Substitutions in a nanobody directed at Campylobacter HypA

The nanobody covers a mostly helical surface of HypA, a hydrogenase maturation factor from Campylobacter. The site joins the target's N-terminus and first helix to a second helical stretch rich in aromatic side chains.

Target sequence: MHELSIIIDLIELCEENAKKNKAEQVDEIIIKIGKLSGVEAHYLQSAFEFYHVTSDICKNAKLTINIQPVIVFCNDCNQNSELKDNNFKCQKCGSRNLKVIDGEDMYLMQIIMH

Starting nanobody: QVQLQESGGGLVQPGGSLRLSCAASGSISSFDHTGWYRQAPGKQRELVAAILENGELYYADSVKGRFTISRDNAKNTVYLQMNSLKPEDTAVYYCTAFTSGDGRQYWGQGTQVTVSS

Predicted structure:
């Protein structure tokens, strides 16, 4: 995976945000990663610990990672539901005619700075 | 205490090659992550290459295809093979290592690489 490359891009984005807001330090970076994103949260956290100390703005920051569950739309009963245990079927009607609508991406949710 | 010592720097003509070595000593037998940074005069320190514990390899765009990072766990040593060197590669190169066991980042003293015609 490319967890270190993701962290490098994330730190650059946080540095740009801090400069734009005239902040001197980033205290916390909050991201959300989808369960199907292909990003392993523990590797991402470890890559952050390795890299962030080289950024004057982010050297004291902590990274908080939240996991976004897989959300699907059922084409047979027209309802959204959360998939659990990677069982790709509608929890209401058992249909496998599903469309994934969330849980595949990563988002920067918040940067806390001063 | 853990200490990192770089070697292999020097003066080389453009197009030449150098191999940097970073030997670790002290109380730590292995590292989770390791890498090479460089710093040119008046510039910020930048990550050049890294090996993470999950096997991820990183290279800065400016060195892709020319530099190769490798690690010998038996010798507790990391290497940077630098080929097709350019004047813009001139910098002090620093070895770094991280272990989650003590949560610490370790740095070498640096070795000078100068590429000049």
């Amino acid at each position: 995976m490319h967890e270190l490359s993701i962290i490098i891009d994330l730190i650059e984005l946080c540095e740009e945000n801090a400069k734009k807001n005239k902040a001197e330090q980033v205290d916390e970076i909050i991201i959300k990663i989808g369960k199907l994103s292909g990003v392993e949260a523990h590797y991402l956290q470890s890559a952050f610990e390795f890299y962030h100390v080289t950024s004057d703005i982010c050297k004291n920051a902590k990274l908080t990672i939240n996991i976004q569950p897989v959300i699907v739309f059922c084409n047979d009963c027209n309802q959204n539901s959360e998939l659990k245990d990677n069982n790709f079927k509608c929890q209401k009607c058992g249909s496998r005619n599903l469309k994934v609508i969330d849980g595949e991406d990563m988002y920067l949710m918040q940067i806390i700075m001063h | 205490q853990v200490q990192l010592q770089e070697s292999g720097g020097g003066l080389v003509q453009p197009g030449g090659s150098l191999r940097l070595s970073c030997a670790a000593s002290g109380s730590i037998s292995s590292f989770d992550h390791t890498g090479w940074y460089r710093q040119a005069p008046g510039k910020q320190r930048e990550l050049v290459a890294a090996i993470l514990e999950n096997g991820e390899l990183y290279y800065a765009d400016s060195v892709k295809g020319r530099f190769t990072i490798s690690r010998d766990n038996a010798k507790n040593t990391v290497y940077l093979q630098m080929n097709s060197l350019k004047p813009e590669d001139t910098a002090v190169y620093y070895c770094t290592a991280f272990t989650s066991g003590d949560g610490r980042q370790y740095w070498g003293q640096g070795t000078q690489v100068t590429v000049s015609s």

Every structure and outcome described here is computed, and none has been measured. Residues are numbered sequentially along each chain, without an antibody numbering scheme. Each mutant is made from and compared with the template, the best design so far, which is initially the starting nanobody. All substitutions are in the binder.

The first mutant combines H to F at position 33, N to T at 54 and F to Y at 98. Binder H33 hydrogen-bonds to target S46 and touches target F50, binder N54 meets target Y43, and binder F98 lies against target E49 and F50. The mutant ranks far lower. It cannot be placed reliably on the target, so no contacts identify the responsible substitution.

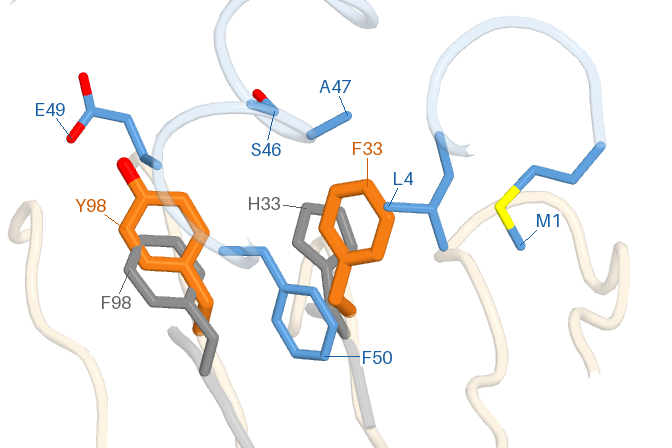
H to F at 33 and F to Y at 98, with old side chains gray, new ones orange, and target residues including S46, E49 and F50 blue. Throughout, dashed lines are the polar contacts of just the one model drawn; the text counts only contacts that most of the models share.

E to H at position 53 replaces a CDR2 glutamate that only grazes target Y43 and S46. Predicted affinity is lower. The histidine rests against target Y43, but binder N54 loses that ring, and binder E56 loses its packing and backbone hydrogen bond with target L4. One local gain apparently unsettles the rest of the loop.

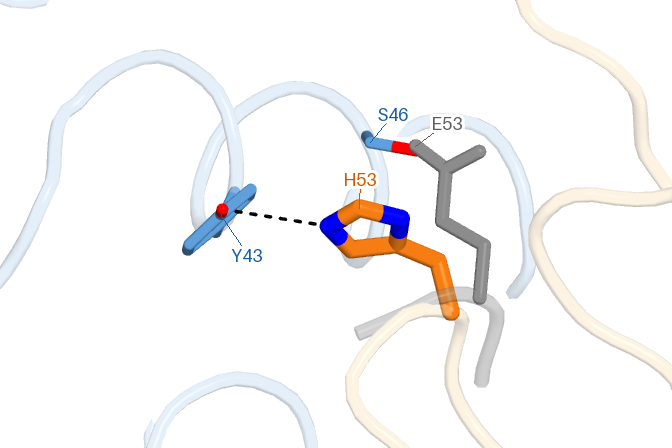
E to H at 53, beside target Y43 and S46.

L to M at position 52 changes a CDR2 leucine that contacts target L4. This mutant scores above the template and replaces it. Methionine keeps that contact and also reaches target A47 and F50, while binder E56 gains a hydrogen bond to target S5. The longer, unbranched side chain probably fills the hydrophobic space between the two helices more completely.

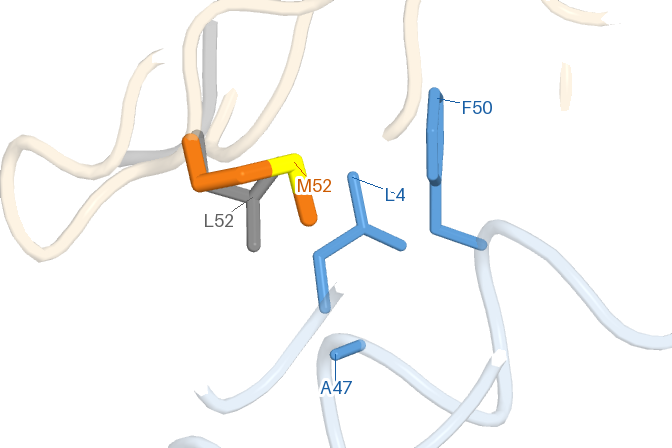
L to M at 52, with target L4, A47 and F50.

Next come D to S at position 32, H to D at 33 and F to Y at 98. Binder D32 has no stable partner, whereas H33 contacts target S46 and F50, and F98 contacts target E49 and F50. The ranking is essentially unchanged, and the template stays. The serine is also unengaged, the aspartate keeps the hydrogen bond to target S46 and contact with F50, and the tyrosine packs as phenylalanine did.

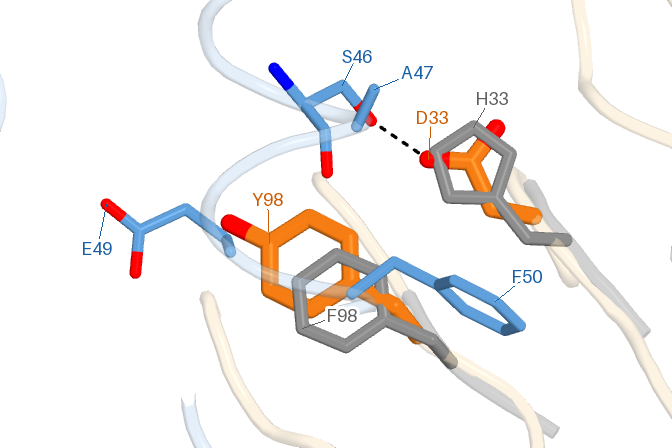
H to D at 33 and F to Y at 98, near target S46, E49 and F50.

In CDR3, Q to W at position 105 enlarges a residue lying against target F50 and V53. Predicted affinity is far lower. Tryptophan touches the same partners, but binder Y37 loses a hydrogen bond to target T54, and binder T96 separates from target F50. The bulky ring may hold this part of the nanobody away from the helix.

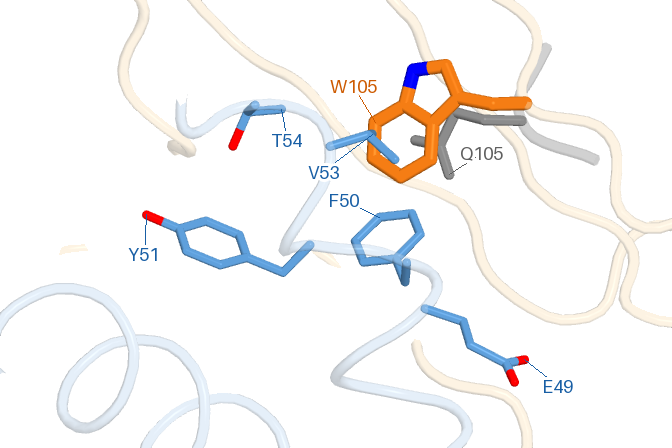
Q to W at 105, with target F50, V53 and T54.

N to H at position 54 alters an asparagine that, in this template, hydrogen-bonds to target E3 and leans on target Y43. The mutant scores about level with the template and is not kept. Histidine both touches and hydrogen-bonds to target Y43, which suggests an even exchange of polar partners.

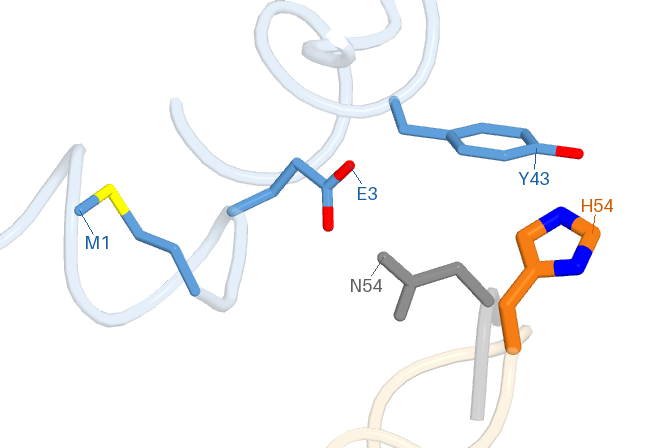
N to H at 54, near target M1, E3 and Y43.

F to Y at position 98, now alone, adds a hydroxyl to the ring contacting target E49 and F50. Predicted affinity is about the same, and the template is retained. Both contacts persist, and the hydroxyl finds no evident partner. This substitution alone is therefore unlikely to explain the first mutant's fall.

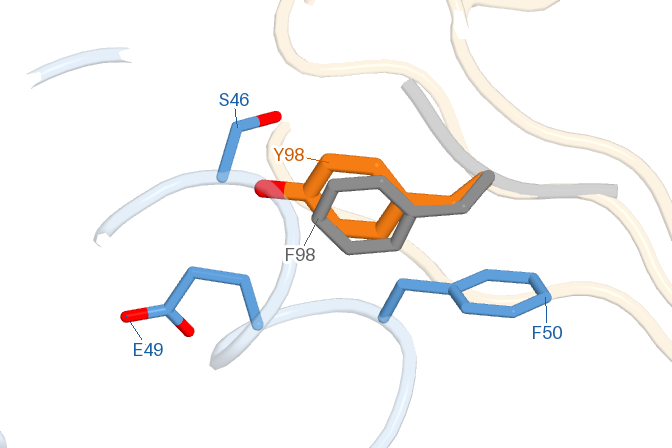
F to Y at 98, beside target S46, E49 and F50.

A to L at position 50 replaces a methyl group that sits against target F50. The mutant scores far below the template, and its position on the target is uncertain. A plausible explanation is that the target ring approaches the binder backbone too closely to leave room for leucine.

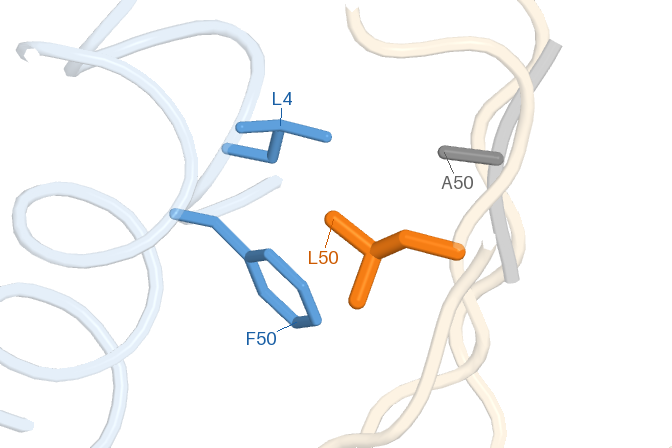
A to L at 50, with target L4 and F50.

F to T at position 98 removes the ring lying on target E49 and F50. The mutant ranks about equally and is not adopted. Threonine only brushes target F50, binder A50 loses that ring, and binder E53 loses target Y43. The contacts do not explain why these losses are tolerated.

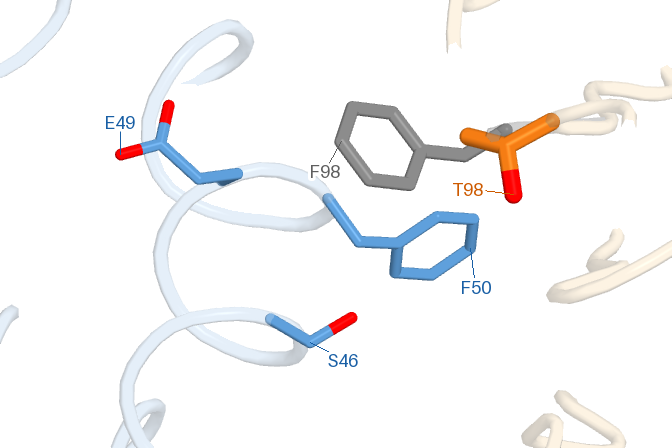
F to T at 98, near target S46, E49 and F50.

Another mutant joins N to R at position 54, S to Q at 100 and Q to Y at 105. Binder N54 contacts target E3 and Y43, S100 has no regular partner, and Q105 contacts target F50 and V53. It ranks lower. Arginine forms salt bridges with target E3 and E40, glutamine reaches target S46, and tyrosine hydrogen-bonds to the backbone of target F50. However, the bond from binder Y37 to target T54 disappears, as it did with tryptophan at 105. An aromatic residue there may outweigh the gains, although its effect is not isolated here.

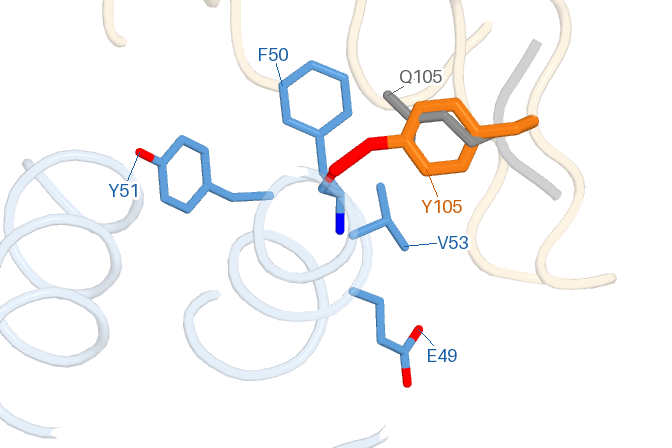
Q to Y at 105, beside target F50, Y51 and V53.

Y to K at position 58 exchanges the CDR2 ring that covers target L4 and I8. Predicted affinity is much lower, and no dependable binding orientation emerges. A flexible, charged lysine is probably a poor replacement for a broad ring on this aliphatic patch.

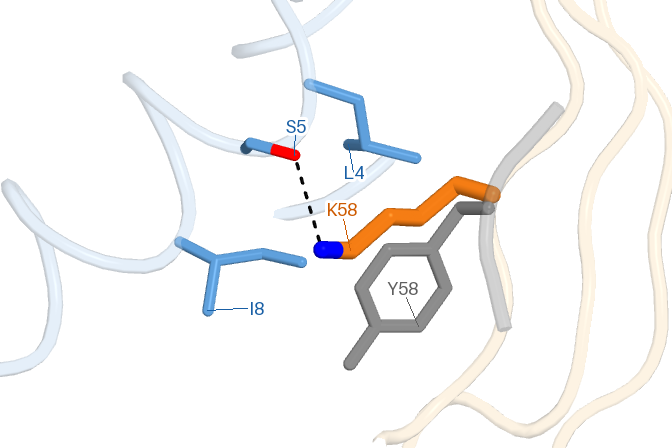
Y to K at 58, with target L4, S5 and I8.

S to A at position 100 removes a hydroxyl from a residue with no lasting target contact. The ranking holds about steady, leaving the template in place. Alanine is likewise unengaged, consistent with a position outside the core of the interface.

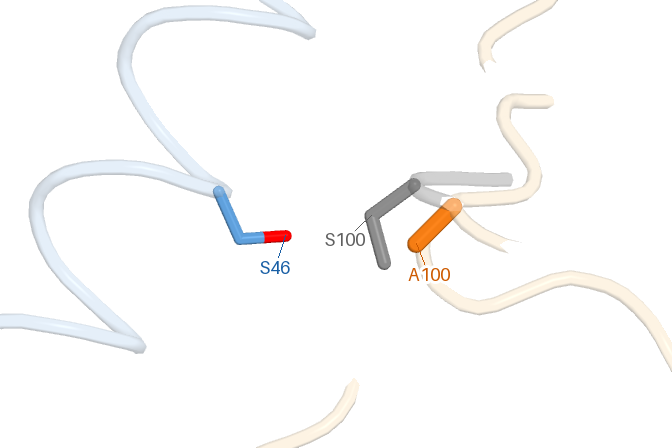
S to A at 100, with target S46.

D to E at position 32, E to Q at 56 and F to L at 98 are made together. Binder D32 is free, and F98 touches target E49 and F50. Binder E56 rests against target H2 and L4 and hydrogen-bonds to the backbone of target E3, L4 and S5, as well as the S5 side chain. The mutant ranks far lower. Glutamine merely skims target M1 and H2, leucine keeps only target F50, the new glutamate grazes target S46, and binder N54 loses its bond to target E3. A carboxylate suits the exposed backbone amides at the start of a helix, so losing it at 56 is a likely, though unisolated, cause.

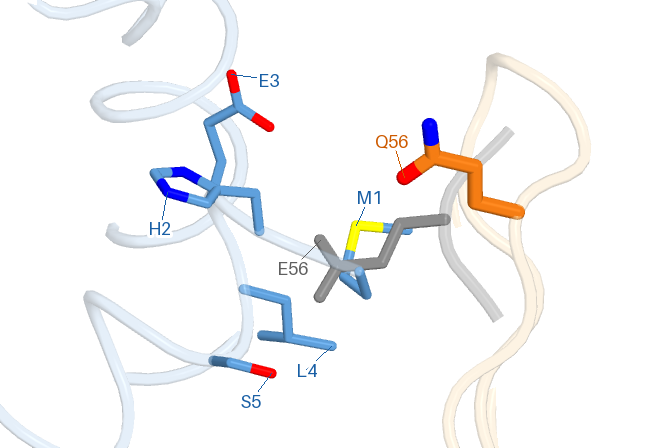
E to Q at 56, with target M1 through S5.

M to T at position 52 accompanies Y to M at 58 and F to I at 98. The methionine spans target L4, A47 and F50, the tyrosine covers target L4 and I8, and the phenylalanine meets target E49 and F50. This combination scores far below the template. No trustworthy complex is obtained. Reduced hydrophobic cover around target L4 could be responsible, but the individual effects cannot be separated.

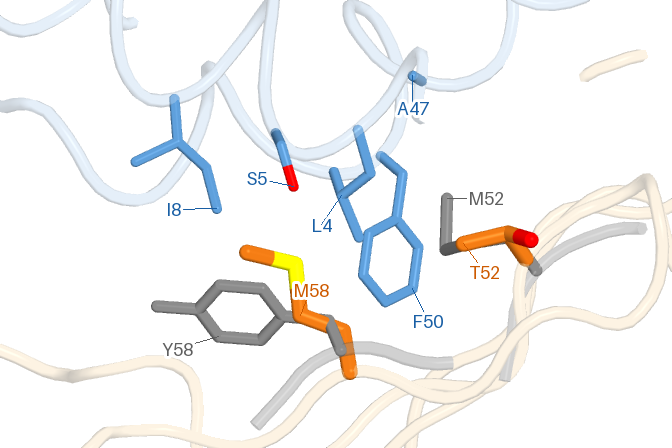
Y to M at 58 and M to T at 52, near target L4, I8, A47 and F50.

Within CDR2, A to P at position 50 is combined with G to E at 55 and E to N at 56. The alanine touches target F50, the glycine has no steady partner, and E56 caps the target's first helix. Predicted affinity is lower. The nanobody binds in a different modelled orientation, with proline against target F50 and neither of the other new residues engaged. Loss of the cap or an altered loop backbone could account for the shift.

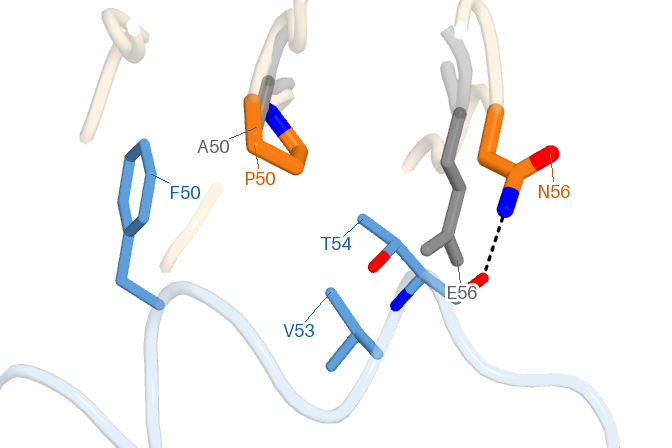
E to N at 56 and A to P at 50, with the old binder laid onto the new pose beside target F50, V53 and T54.

The next mutant carries N to Q at position 54, F to W at 98 and S to V at 100. The asparagine contacts target E3 and Y43, the phenylalanine contacts target E49 and F50, and the serine is free. It scores roughly level with the template and is not carried forward. Glutamine keeps target Y43 without the bond to E3, tryptophan adds target S46, and valine stays unengaged. These changes may be minor or may cancel.

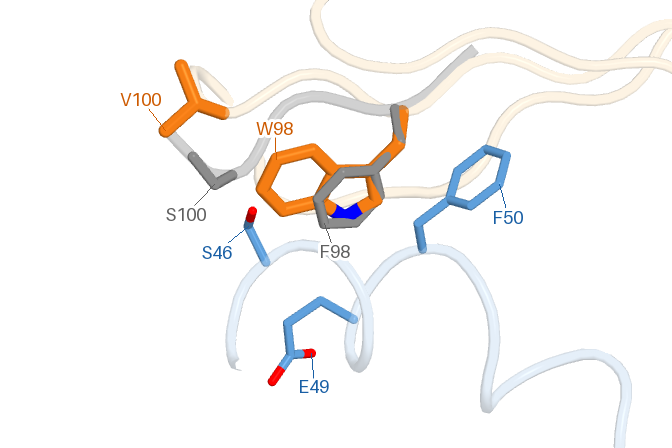
F to W at 98 and S to V at 100, near target S46, E49 and F50.

H to N at position 33 is tested with N to W at 54 and F to Y at 98. The histidine contacts target S46 and F50, the asparagine target E3 and Y43, and the phenylalanine target E49 and F50. The mutant ranks higher, and all three substitutions enter the template. Binder W54 spreads across target M1, E3, Y43, S46 and A47, while binder E53 loses target Y43. Binder N33 preserves the hydrogen bond to target S46, and Y98 packs as before. The broad indole bridging both target segments is a plausible source of the gain, since tyrosine at 98 is neutral alone, but its effect is not separated from that of N33.

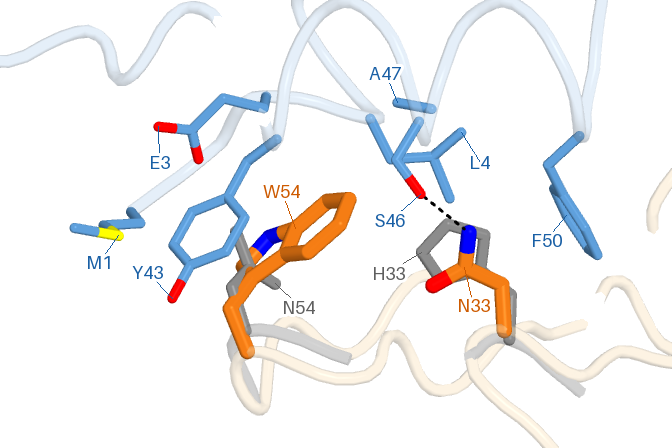
N to W at 54 and H to N at 33, with target M1, E3, Y43, S46, A47 and F50.

Y to T at position 98 takes the ring off target E49 and F50 in the new template. Predicted affinity is little changed, and tyrosine is retained. Threonine again makes only glancing contact with target F50, supporting the inference that a ring here is dispensable.

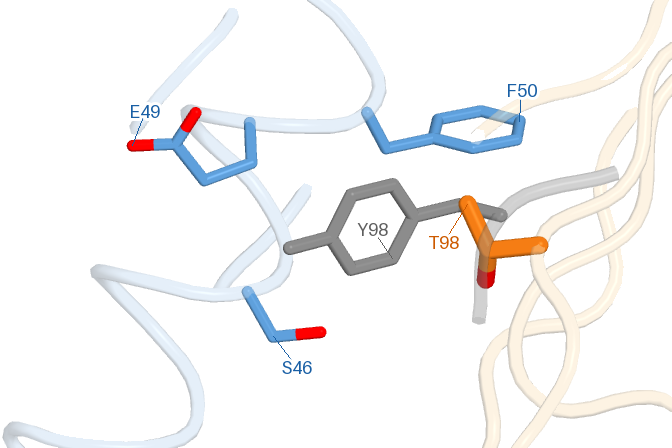
Y to T at 98, beside target S46, E49 and F50.

E to V at position 56, Y to S at 58 and T to V at 96 respectively alter the helix cap, the cover over target L4 and I8, and a contact with target F50. The mutant scores far below the template. Binder V56 touches only target M1, S58 scarcely reaches target L4, and V96 keeps target F50. Binder N33 and E53 gain hydrogen bonds to target S46, but W54 loses target S46 and A47. A loosened hold on the first helix probably dominates, although no substitution is isolated.

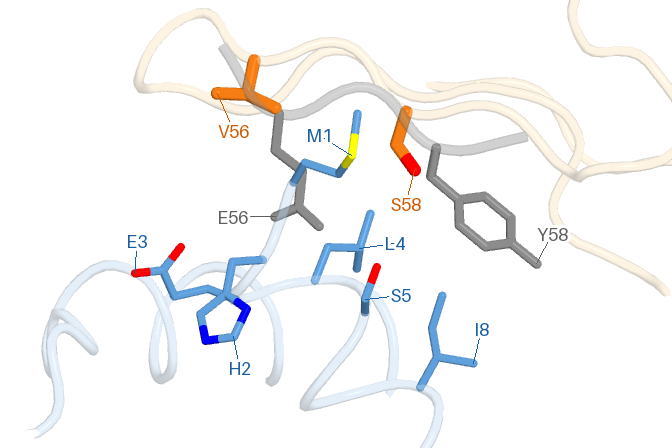
E to V at 56 and Y to S at 58, with target M1 through S5 and I8.

The best design overall carries H to N at position 33, L to M at 52, N to W at 54 and F to Y at 98. It ranks far higher than the starting nanobody, and its interface is predicted with confidence.

Final nanobody: QVQLQESGGGLVQPGGSLRLSCAASGSISSFDNTGWYRQAPGKQRELVAAIMEWGELYYADSVKGRFTISRDNAKNTVYLQMNSLKPEDTAVYYCTAYTSGDGRQYWGQGTQVTVSS

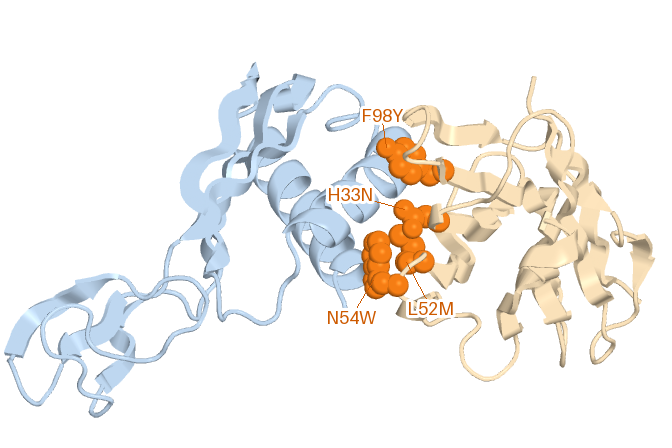
The final complex, with the target pale blue, the binder pale orange and side chains that differ from the start as orange spheres.

The predictions favor a binder whose CDR2 holds both target helices. On the first helix, they favor glutamate at binder position 56 to cap the backbone of target E3 to S5, and tyrosine at 58 to cover target L4 and I8. Between the helices, flexible, hydrophobic methionine at 52 is preferred to leucine. Tryptophan at 54 is favored in combination with asparagine at 33, which hydrogen-bonds to target S46. The evidence for these two residues and for position 56 comes only from combined substitutions. Around target F50, the favored design keeps a small alanine at 50, threonine at 96 and glutamine at 105, while framework L47 meets target Y51 and framework Y37 and W107 meet target T54. Binder positions 98 and 100 tolerate varied side chains. The predictions argue against a bulky residue at 50, histidine at 53, aromatic rings at 105, and removal of either the carboxylate at 56 or the ring at 58.